The target is a polyketide cyclase from Kocuria.

Target sequence: MAEDPEKQWQHSDSIDIVVEPEVLYDMVTNPKRIGEWSPICRGGEWKNSGTGKVGDVFTGRNVVGDVEWTTISEVLVADHPREFAWLVAPDLGGVARWSYIIEPTDNGSRLTETWHVLPTGREWLRKNRGEDAPDKRREAARRGIPETLAAIKRVAENEAANGC

Starting nanobody, numbered sequentially along the chain: EVQLVESGGGLVQPGGSLRLSCTTSTSSIHFDAMGWYRQAPGKQRELVASITSAGRTKYADSMKGRFTISRDNARNTVFLEMNNLTTEDTAVYYCNAEQVLGILVSAYYWGQGTQVTVSS

Here is the predicted structure of the unmutated complex.
């Protein structure tokens, strides 16, 4: 009963949010707002006058304790309001793919967050972080994705309640 | 400030046993891996054992079968049971923890070390 080897490279989870798909998409795809729900990212910016279209690049400034770093991401899918996907570290050839998938429900939206380590990222991790790095990254995603989804839900529903 | 504090070191005769413990100053940080490294005089620091939050273990080849690593995730505590000690096991033992922050980034935390001396 060996675990599927592709499982170590990916994770996804979903949450129901009482907010319309178009409103939710516009919220979660604004880099300036990432700090409202991310436990590590303090905020981000579109580069070179990007507006969230395929090929646009955004940064995220991350801080945990004394560790600070910038992520650079390139938009892969911008199918408003259904899917927004991005590639982490395009300068390294793309190490991970993330997405938000938004499906309408009777009372709002179902938001799915997906994470997948790409072949370039798998090779980088093996060379630079060792044999157990994939498992540790997947376990971090398994904990972080539900927390991020719950935080997005709180922000989105609070704004809807307060702002109409 | 995250602090890792080792305990349980000391002097032991060859063939003896020790149990090391490492406590952390926080329960609010999730450590994706915890482990033990050692450094003997004049040698480089080397991995002894590590354990992930899911319970997966890794041992340096020379310690396999003699040492057992375990952890208490709720208390952010890691343990090392050392059996059949020899003088070659004499070293300062350091607790280590890793927090995965992103696909390319981790934070690493180290304790101050505890002395283990195996001597007649």
């Amino acid at each position: 009963m060996a675990e599927d080897p592709e499982k170590q490279w990916q994770h996804s989870d979903s949450i129901d949010i009482v907010v319309e798909p178009e409103v939710l998409y516009d919220m979660v795809t604004n880099p300036k707002r990432i700090g409202e729900w991310s436990p590590i990212c303090r905020g981000g910016e579109w580069k070179n006058s990007g507006t969230g279209k395929v090929g646009d690049v955004f940064t995220g400034r991350n801080v945990v304790g004394d560790v600070e770093w910038t992520t650079i991401s390139e938009v892969l899918v911008a199918d408003h309001p259904r899917e927004f996907a991005w590639l982490v570290a395009p300068d390294l050839g793309g190490v991970a793919r993330w997405s938000y998938i938004i499906e309408p429900t009777d009372n709002g939206s179902r938001l799915t967050e997906t994470w997948h380590v790409l072949p370039t990222g798998r090779e980088w991790l093996r060379k630079n972080r060792g044999e157990d790095a994939p498992d540790k990254r997947r376990e971090a995603a398994r904990r972080g994705i539900p927390e991020t989804l719950a935080a997005i839900k709180r922000v989105a529903e609070n704004e809807a309640a307060n702002g109409c | 400030e995250v602090q890792l504090v080792e305990s349980g070191g000391g002097l032991v005769q060859p063939g003896g046993s020790l149990r090391l413990s490492c406590t952390t100053s926080t329960s609010s940080i999730h450590f994706d891996a915890m482990g033990w490294y050692r450094q003997a005089p004049g040698k480089q620091r080397e991995l002894v054992a590590s354990i992930t939050s899911a319970g997966r273990t890794k041992y340096a080849d020379s310690m396999k079968g003699r040492f057992t690593i375990s952890r208490d995730n709720a208390r952010n505590t890691v343990f090392l049971e050392m059996n059949n000690l020899t003088t070659e096991d004499t070293a300062v033992y350091y607790c280590n923890a890793e927090q995965v922050l992103g696909i390319l980034v981790s934070a690493y935390y180290w304790g101050q070390g505890t002395q283990v001396t195996v001597s007649s």

All structures and binding effects described here are computed rather than measured.

The first mutant is H30E+R56W. The binder's His30, in CDR1, hydrogen-bonds to target Arg143, and its Arg56, in CDR2, forms a salt bridge with target Asp135. The pair is predicted to weaken binding. Glu30 gains a salt bridge to Arg143, but Trp56 hardly reaches Asp135, so the loss in CDR2 may outweigh the gain in CDR1.

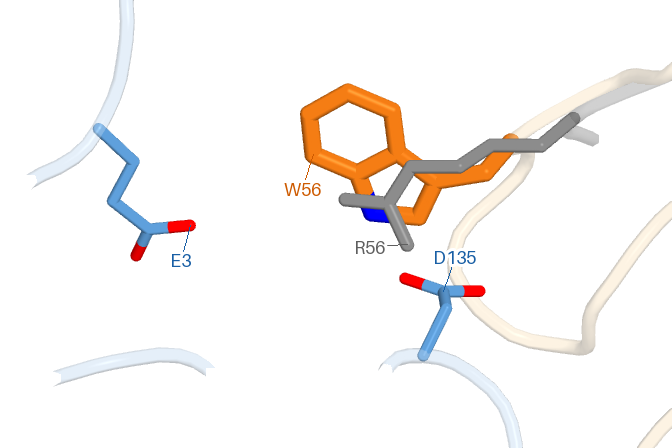
R56W beside target Glu3 and Asp135, with the old side chain gray, the new one orange and target residues blue. These views use one predicted model apiece and draw its polar contacts as dashes; the text follows the consensus of the predictions, so the two can differ.

L101E+Y108L changes CDR3, where Leu101 rests against target Val64, Val67 and Trp69, and Tyr108 grazes target Arg129. This mutant is predicted to bind far worse. It cannot be placed reliably on the target. A charge facing that hydrophobic patch is a plausible cause, although Y108L may contribute.

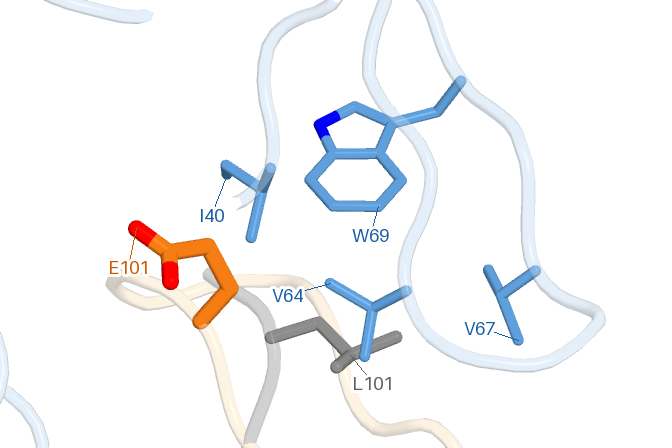
L101E with target Ile40, Val64, Val67 and Trp69.

D32G removes a CDR1 side chain that forms a salt bridge with target Arg143. The modelled interaction gets weaker. Gly32 only brushes target Lys136, apparently offering little in place of the lost contact.

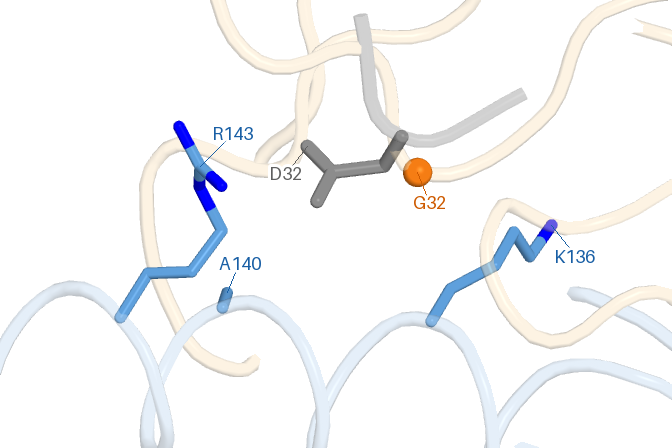
D32G with target Lys136, Ala140 and Arg143.

I103Q+L104I alters neighboring CDR3 residues: Ile103 touches target Val95 and Val117, and Leu104 touches target Val95 and Trp124. Predicted binding stays about the same, and the starting nanobody remains the working design. Gln103 meets target Val88, Ala96 and Trp98 and hydrogen-bonds to Trp115, while Ile104 adds target Leu92. Elsewhere, the binder's Val105 gains a backbone hydrogen bond to target Arg137, but its Arg56 nears the like-charged target Arg138. Gains and costs may cancel.

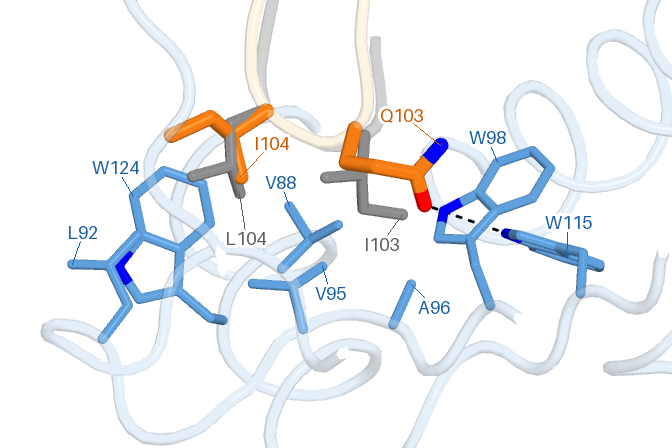
I103Q+L104I with target Val88, Leu92, Val95, Trp98, Trp115 and Trp124.

D32E lengthens the binder's acidic partner for target Arg143 by one carbon. The calculation shows essentially no preference, and the substitution is not kept. Glu32 gives up the salt bridge and lies against target Lys136, Glu139 and Ala140, while binder Lys58 pairs with target Asp132. These new contacts probably offset the loss.

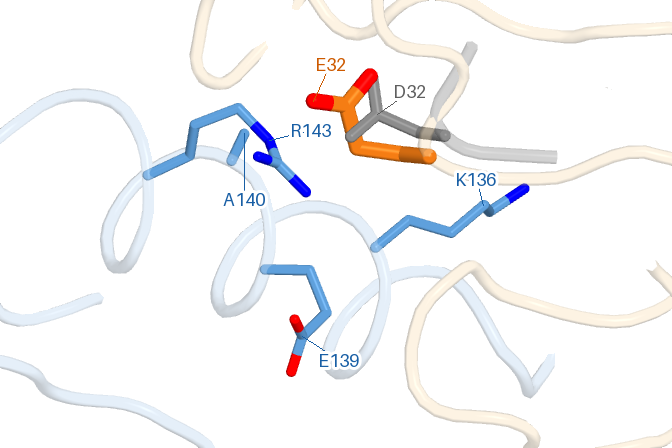
D32E with target Lys136, Glu139, Ala140 and Arg143.

A33S+I103V adds a hydroxyl to CDR1 Ala33, which skims target Lys136, and shortens Ile103 beside target Val95 and Val117. The mutant is predicted to bind better and becomes the working design. Ser33 stays peripheral. Val103 loses Val117 but keeps Val95 and its backbone hydrogen bond to target Arg137, and binder Val105 gains a backbone bond to the same arginine. CDR3 may sit more comfortably, but neither substitution can be credited alone.

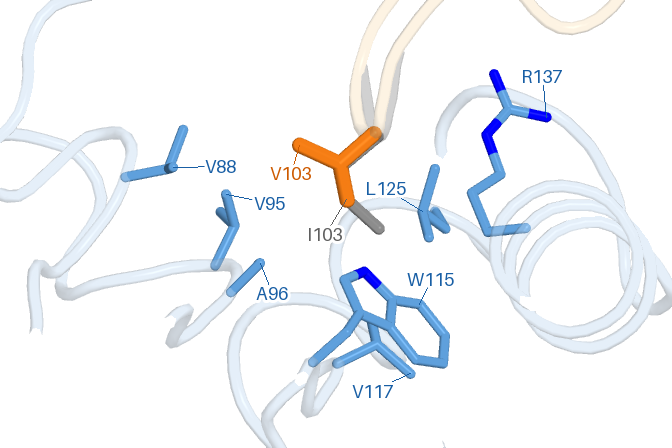
I103V with target Val95, Ala96, Val117 and Arg137.

S33Y+V103W puts aromatic rings at the same positions, replacing the serine near target Lys136 and the valine against target Val95. The calculation strongly disfavors it. Tyr33 now leans on Lys136, and Trp103 reaches target Val88, Val95, Ala96, Trp98, Val117, Arg137 and Ala141. The added contacts do not explain the result, though either ring might crowd its site.

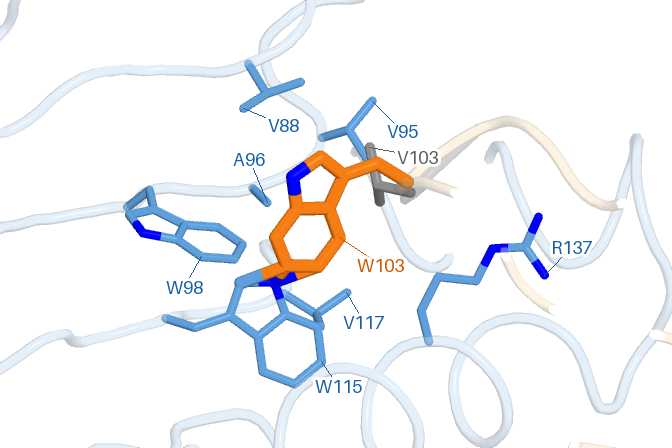
V103W with target Val88, Val95, Trp98, Val117 and Arg137.

V100I enlarges a CDR3 residue lying against Lys136, Arg137 and Ala140 on a target helix. This is predicted to strengthen binding, and Ile100 joins the working design. It touches the same residues, perhaps filling the space along their aliphatic portions more fully. Binder Thr52 also gains a hydrogen bond to target Glu139, while Val105 loses its backbone bond to target Arg137, so a shift in seating may contribute.

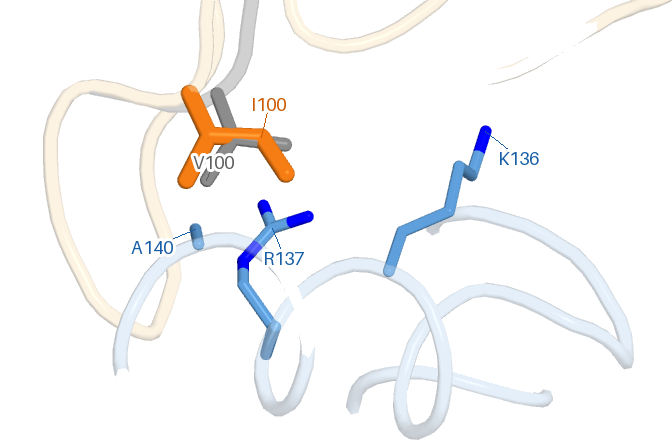
V100I with target Lys136, Arg137 and Ala140.

K58N+L104F replaces CDR2 Lys58, in marginal contact with target Asp132, and Leu104, which sits against target Val95 and Trp124. The modelled interaction gets much weaker. Asn58 remains marginal. Phe104 adds target Leu92, but neighboring Val103 trades target Val95 and Ala96 for Leu125, suggesting that the ring displaces the loop.

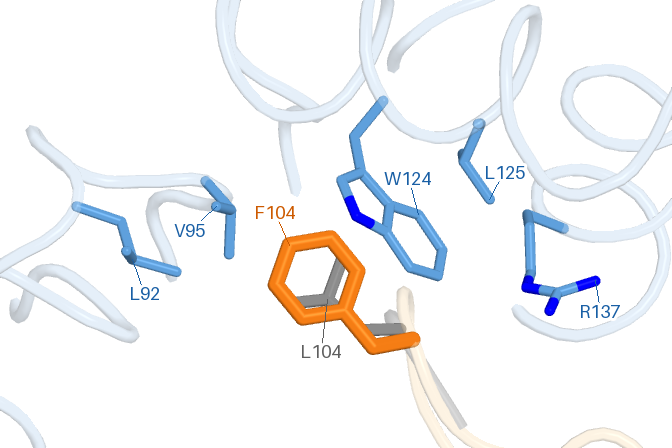
L104F with target Leu92, Val95, Trp124 and Leu125.

L104F alone changes the leucine against target Val95 and Trp124 while leaving binder Lys58 in place. It too is predicted to bind far worse. Phe104 retains both contacts and the backbone hydrogen bond to target Arg129, yet binder Val103 again leaves target Val95 and Ala96. The phenylalanine is thus enough to incur the penalty, probably because its rigid ring fits poorly.

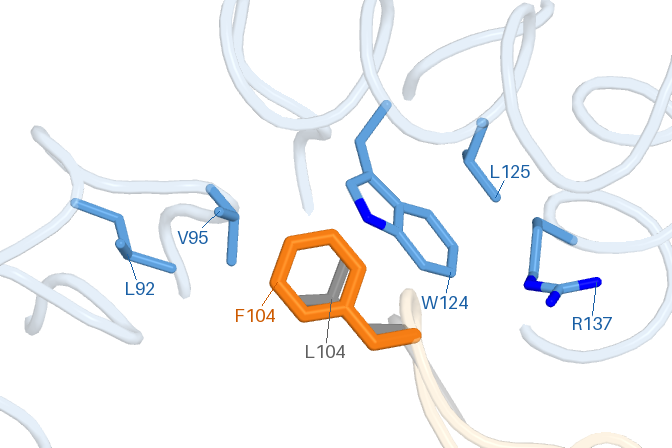
L104F with target Val95, Trp124, Leu125 and Arg137.

G102D+L104F combines the same replacement of Leu104 with a change at CDR3 Gly102, whose backbone hydrogen-bonds to target Arg137. Binding is predicted to weaken sharply. Asp102 bonds to target Trp69 instead, and Phe104 adds target Gly121 and Leu125, but Val103 still loses target Val95 and Ala96. The aspartate does not appear to relieve the misfit, and its own effect is unresolved.

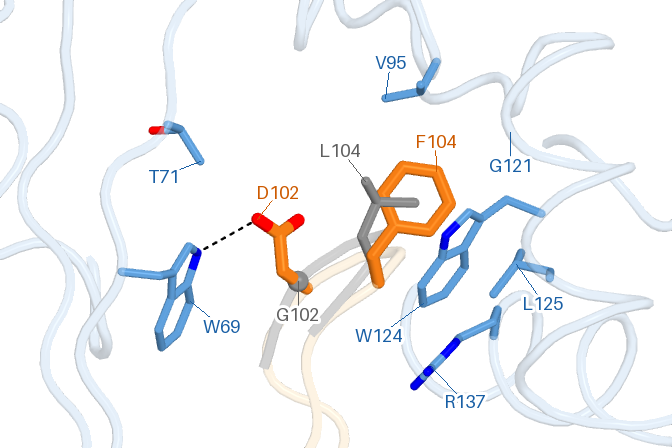
G102D+L104F with target Trp69, Val95, Gly121, Trp124, Leu125 and Arg137.

I100F+V105K changes Ile100, on the target helix at Lys136, Arg137 and Ala140, and Val105, against target Trp69. The pair is heavily disfavored by the calculation. Phe100 keeps the helix contacts, and Lys105 adds target Val67 and a backbone bond to Arg137, but binder Glu98 loses its salt bridge to target Lys136. Either the ring's bulk or a charge beside the hydrophobic patch could be responsible.

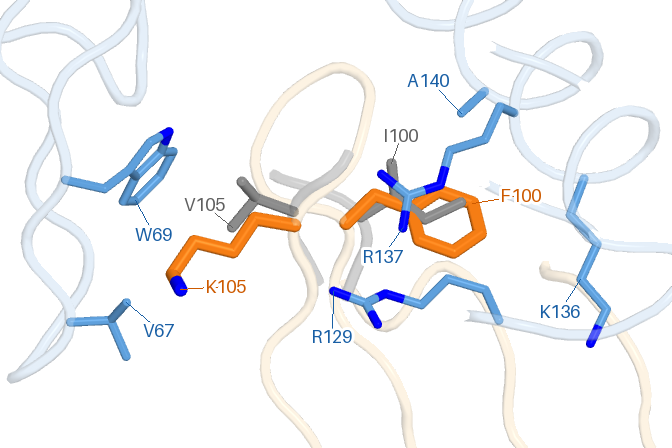
I100F+V105K with target Val67, Trp69, Lys136, Arg137 and Ala140.

I100Q puts a polar amide where isoleucine meets target Lys136, Arg137 and Ala140. The mutant is predicted to bind much worse, and no dependable bound structure emerges. With no new contacts to inspect, the likeliest reading is that this position needs a compact hydrophobic side chain.

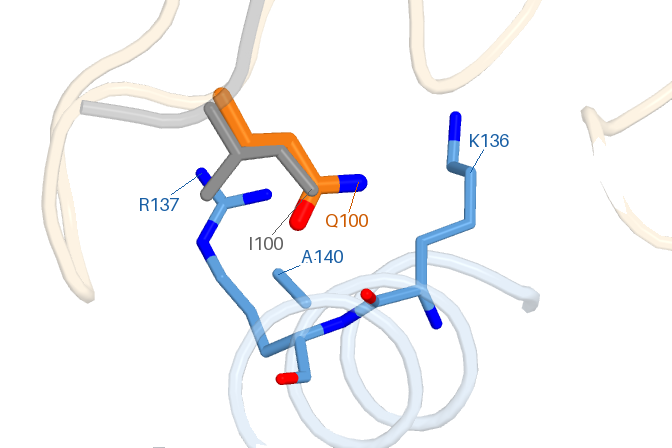
I100Q with target Lys136, Arg137 and Ala140.

R56G+E98Y replaces two charged binder residues. In the working design, Arg56 pairs with target Glu139, and Glu98 in CDR3 pairs with target Lys136 and Arg137. The modelled interaction becomes far weaker, and the nanobody's placement is uncertain. Losing the salt bridges to the helix is a likely cause, though the two effects cannot be separated.

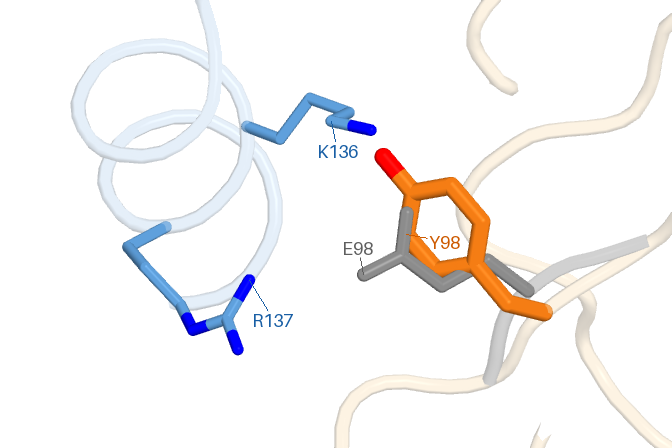
E98Y, laid onto the working design's pose, with target Lys136 and Arg137.

V103E+A107R introduces charges into CDR3, where Val103 touches target Val95 and Ala96, and Ala107 just reaches target Val67. The calculation favors this mutant, and both substitutions enter the working design. Glu103 lies against target Val88, Ala96 and Trp98 and hydrogen-bonds to Trp98 and Trp115, whose ring NH groups probably help accommodate a carboxylate in nonpolar surroundings. Arg107 forms a salt bridge with target Asp66 and rests on Val67, while binder Leu104 gains target Leu125. Either substitution, or both, may supply the benefit.

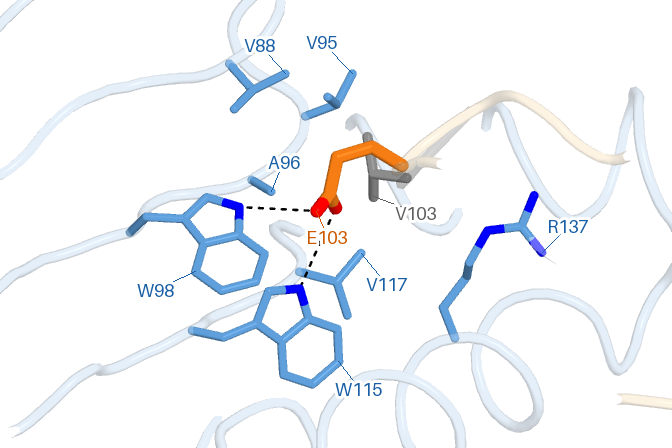
V103E with target Val88, Ala96, Trp98, Trp115 and Arg137.

L104F is now made beside Glu103, replacing a leucine that touches target Val95, Trp124 and Leu125. It is predicted to weaken binding. Phe104 gains target Ala89 and Leu92 but loses Leu125. The penalty is smaller than before, yet the ring still seems to fit less well than leucine.

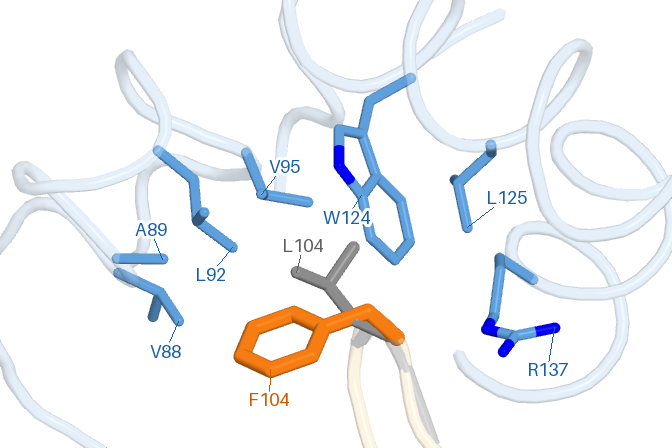
L104F with target Ala89, Leu92, Val95, Trp124 and Leu125.

The best design overall is A33S+V100I+I103E+A107R. It is predicted to bind far better than the starting nanobody, and its interface is modelled with confidence.

Final sequence: EVQLVESGGGLVQPGGSLRLSCTTSTSSIHFDSMGWYRQAPGKQRELVASITSAGRTKYADSMKGRFTISRDNARNTVFLEMNNLTTEDTAVYYCNAEQILGELVSRYYWGQGTQVTVSS

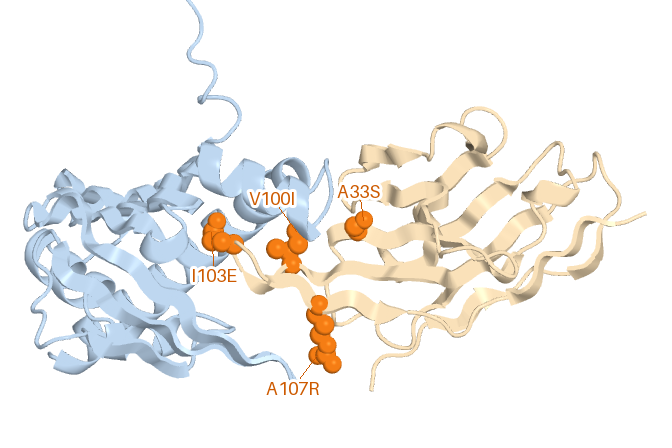
The final complex, with the target pale blue, the binder pale orange and side chains that differ from the start as orange spheres.

The predictions favor an interface carried mainly by CDR3. Against the target helix bearing Lys136 and Arg137, they favor acidic Glu98 and a branched hydrophobic residue at binder position 100, with isoleucine ahead of valine. The binder's Thr52 and Arg56 add polar contacts to target Glu139, and its His30 to target Arg143. Nonpolar Leu101 and Val105 cover the patch around target Trp69, and aliphatic Leu104 suits target Val95 and Trp124, while backbone hydrogen bonds tie the loop to target Arg129 and Arg137. Glu103, facing target Trp98 and Trp115, and Arg107, facing target Asp66, are favored as a pair.

The clearest substitutions to avoid in the binder are L104F, I100Q and D32G, each disfavored alone. Aromatic rings at positions 100 or 103, charges at 101 or 105, and removal of the Arg56 and Glu98 salt bridges are also suspect, although tested only in combinations. Overall, the calculation appears to reward fit and well-matched polar partners more than added bulk.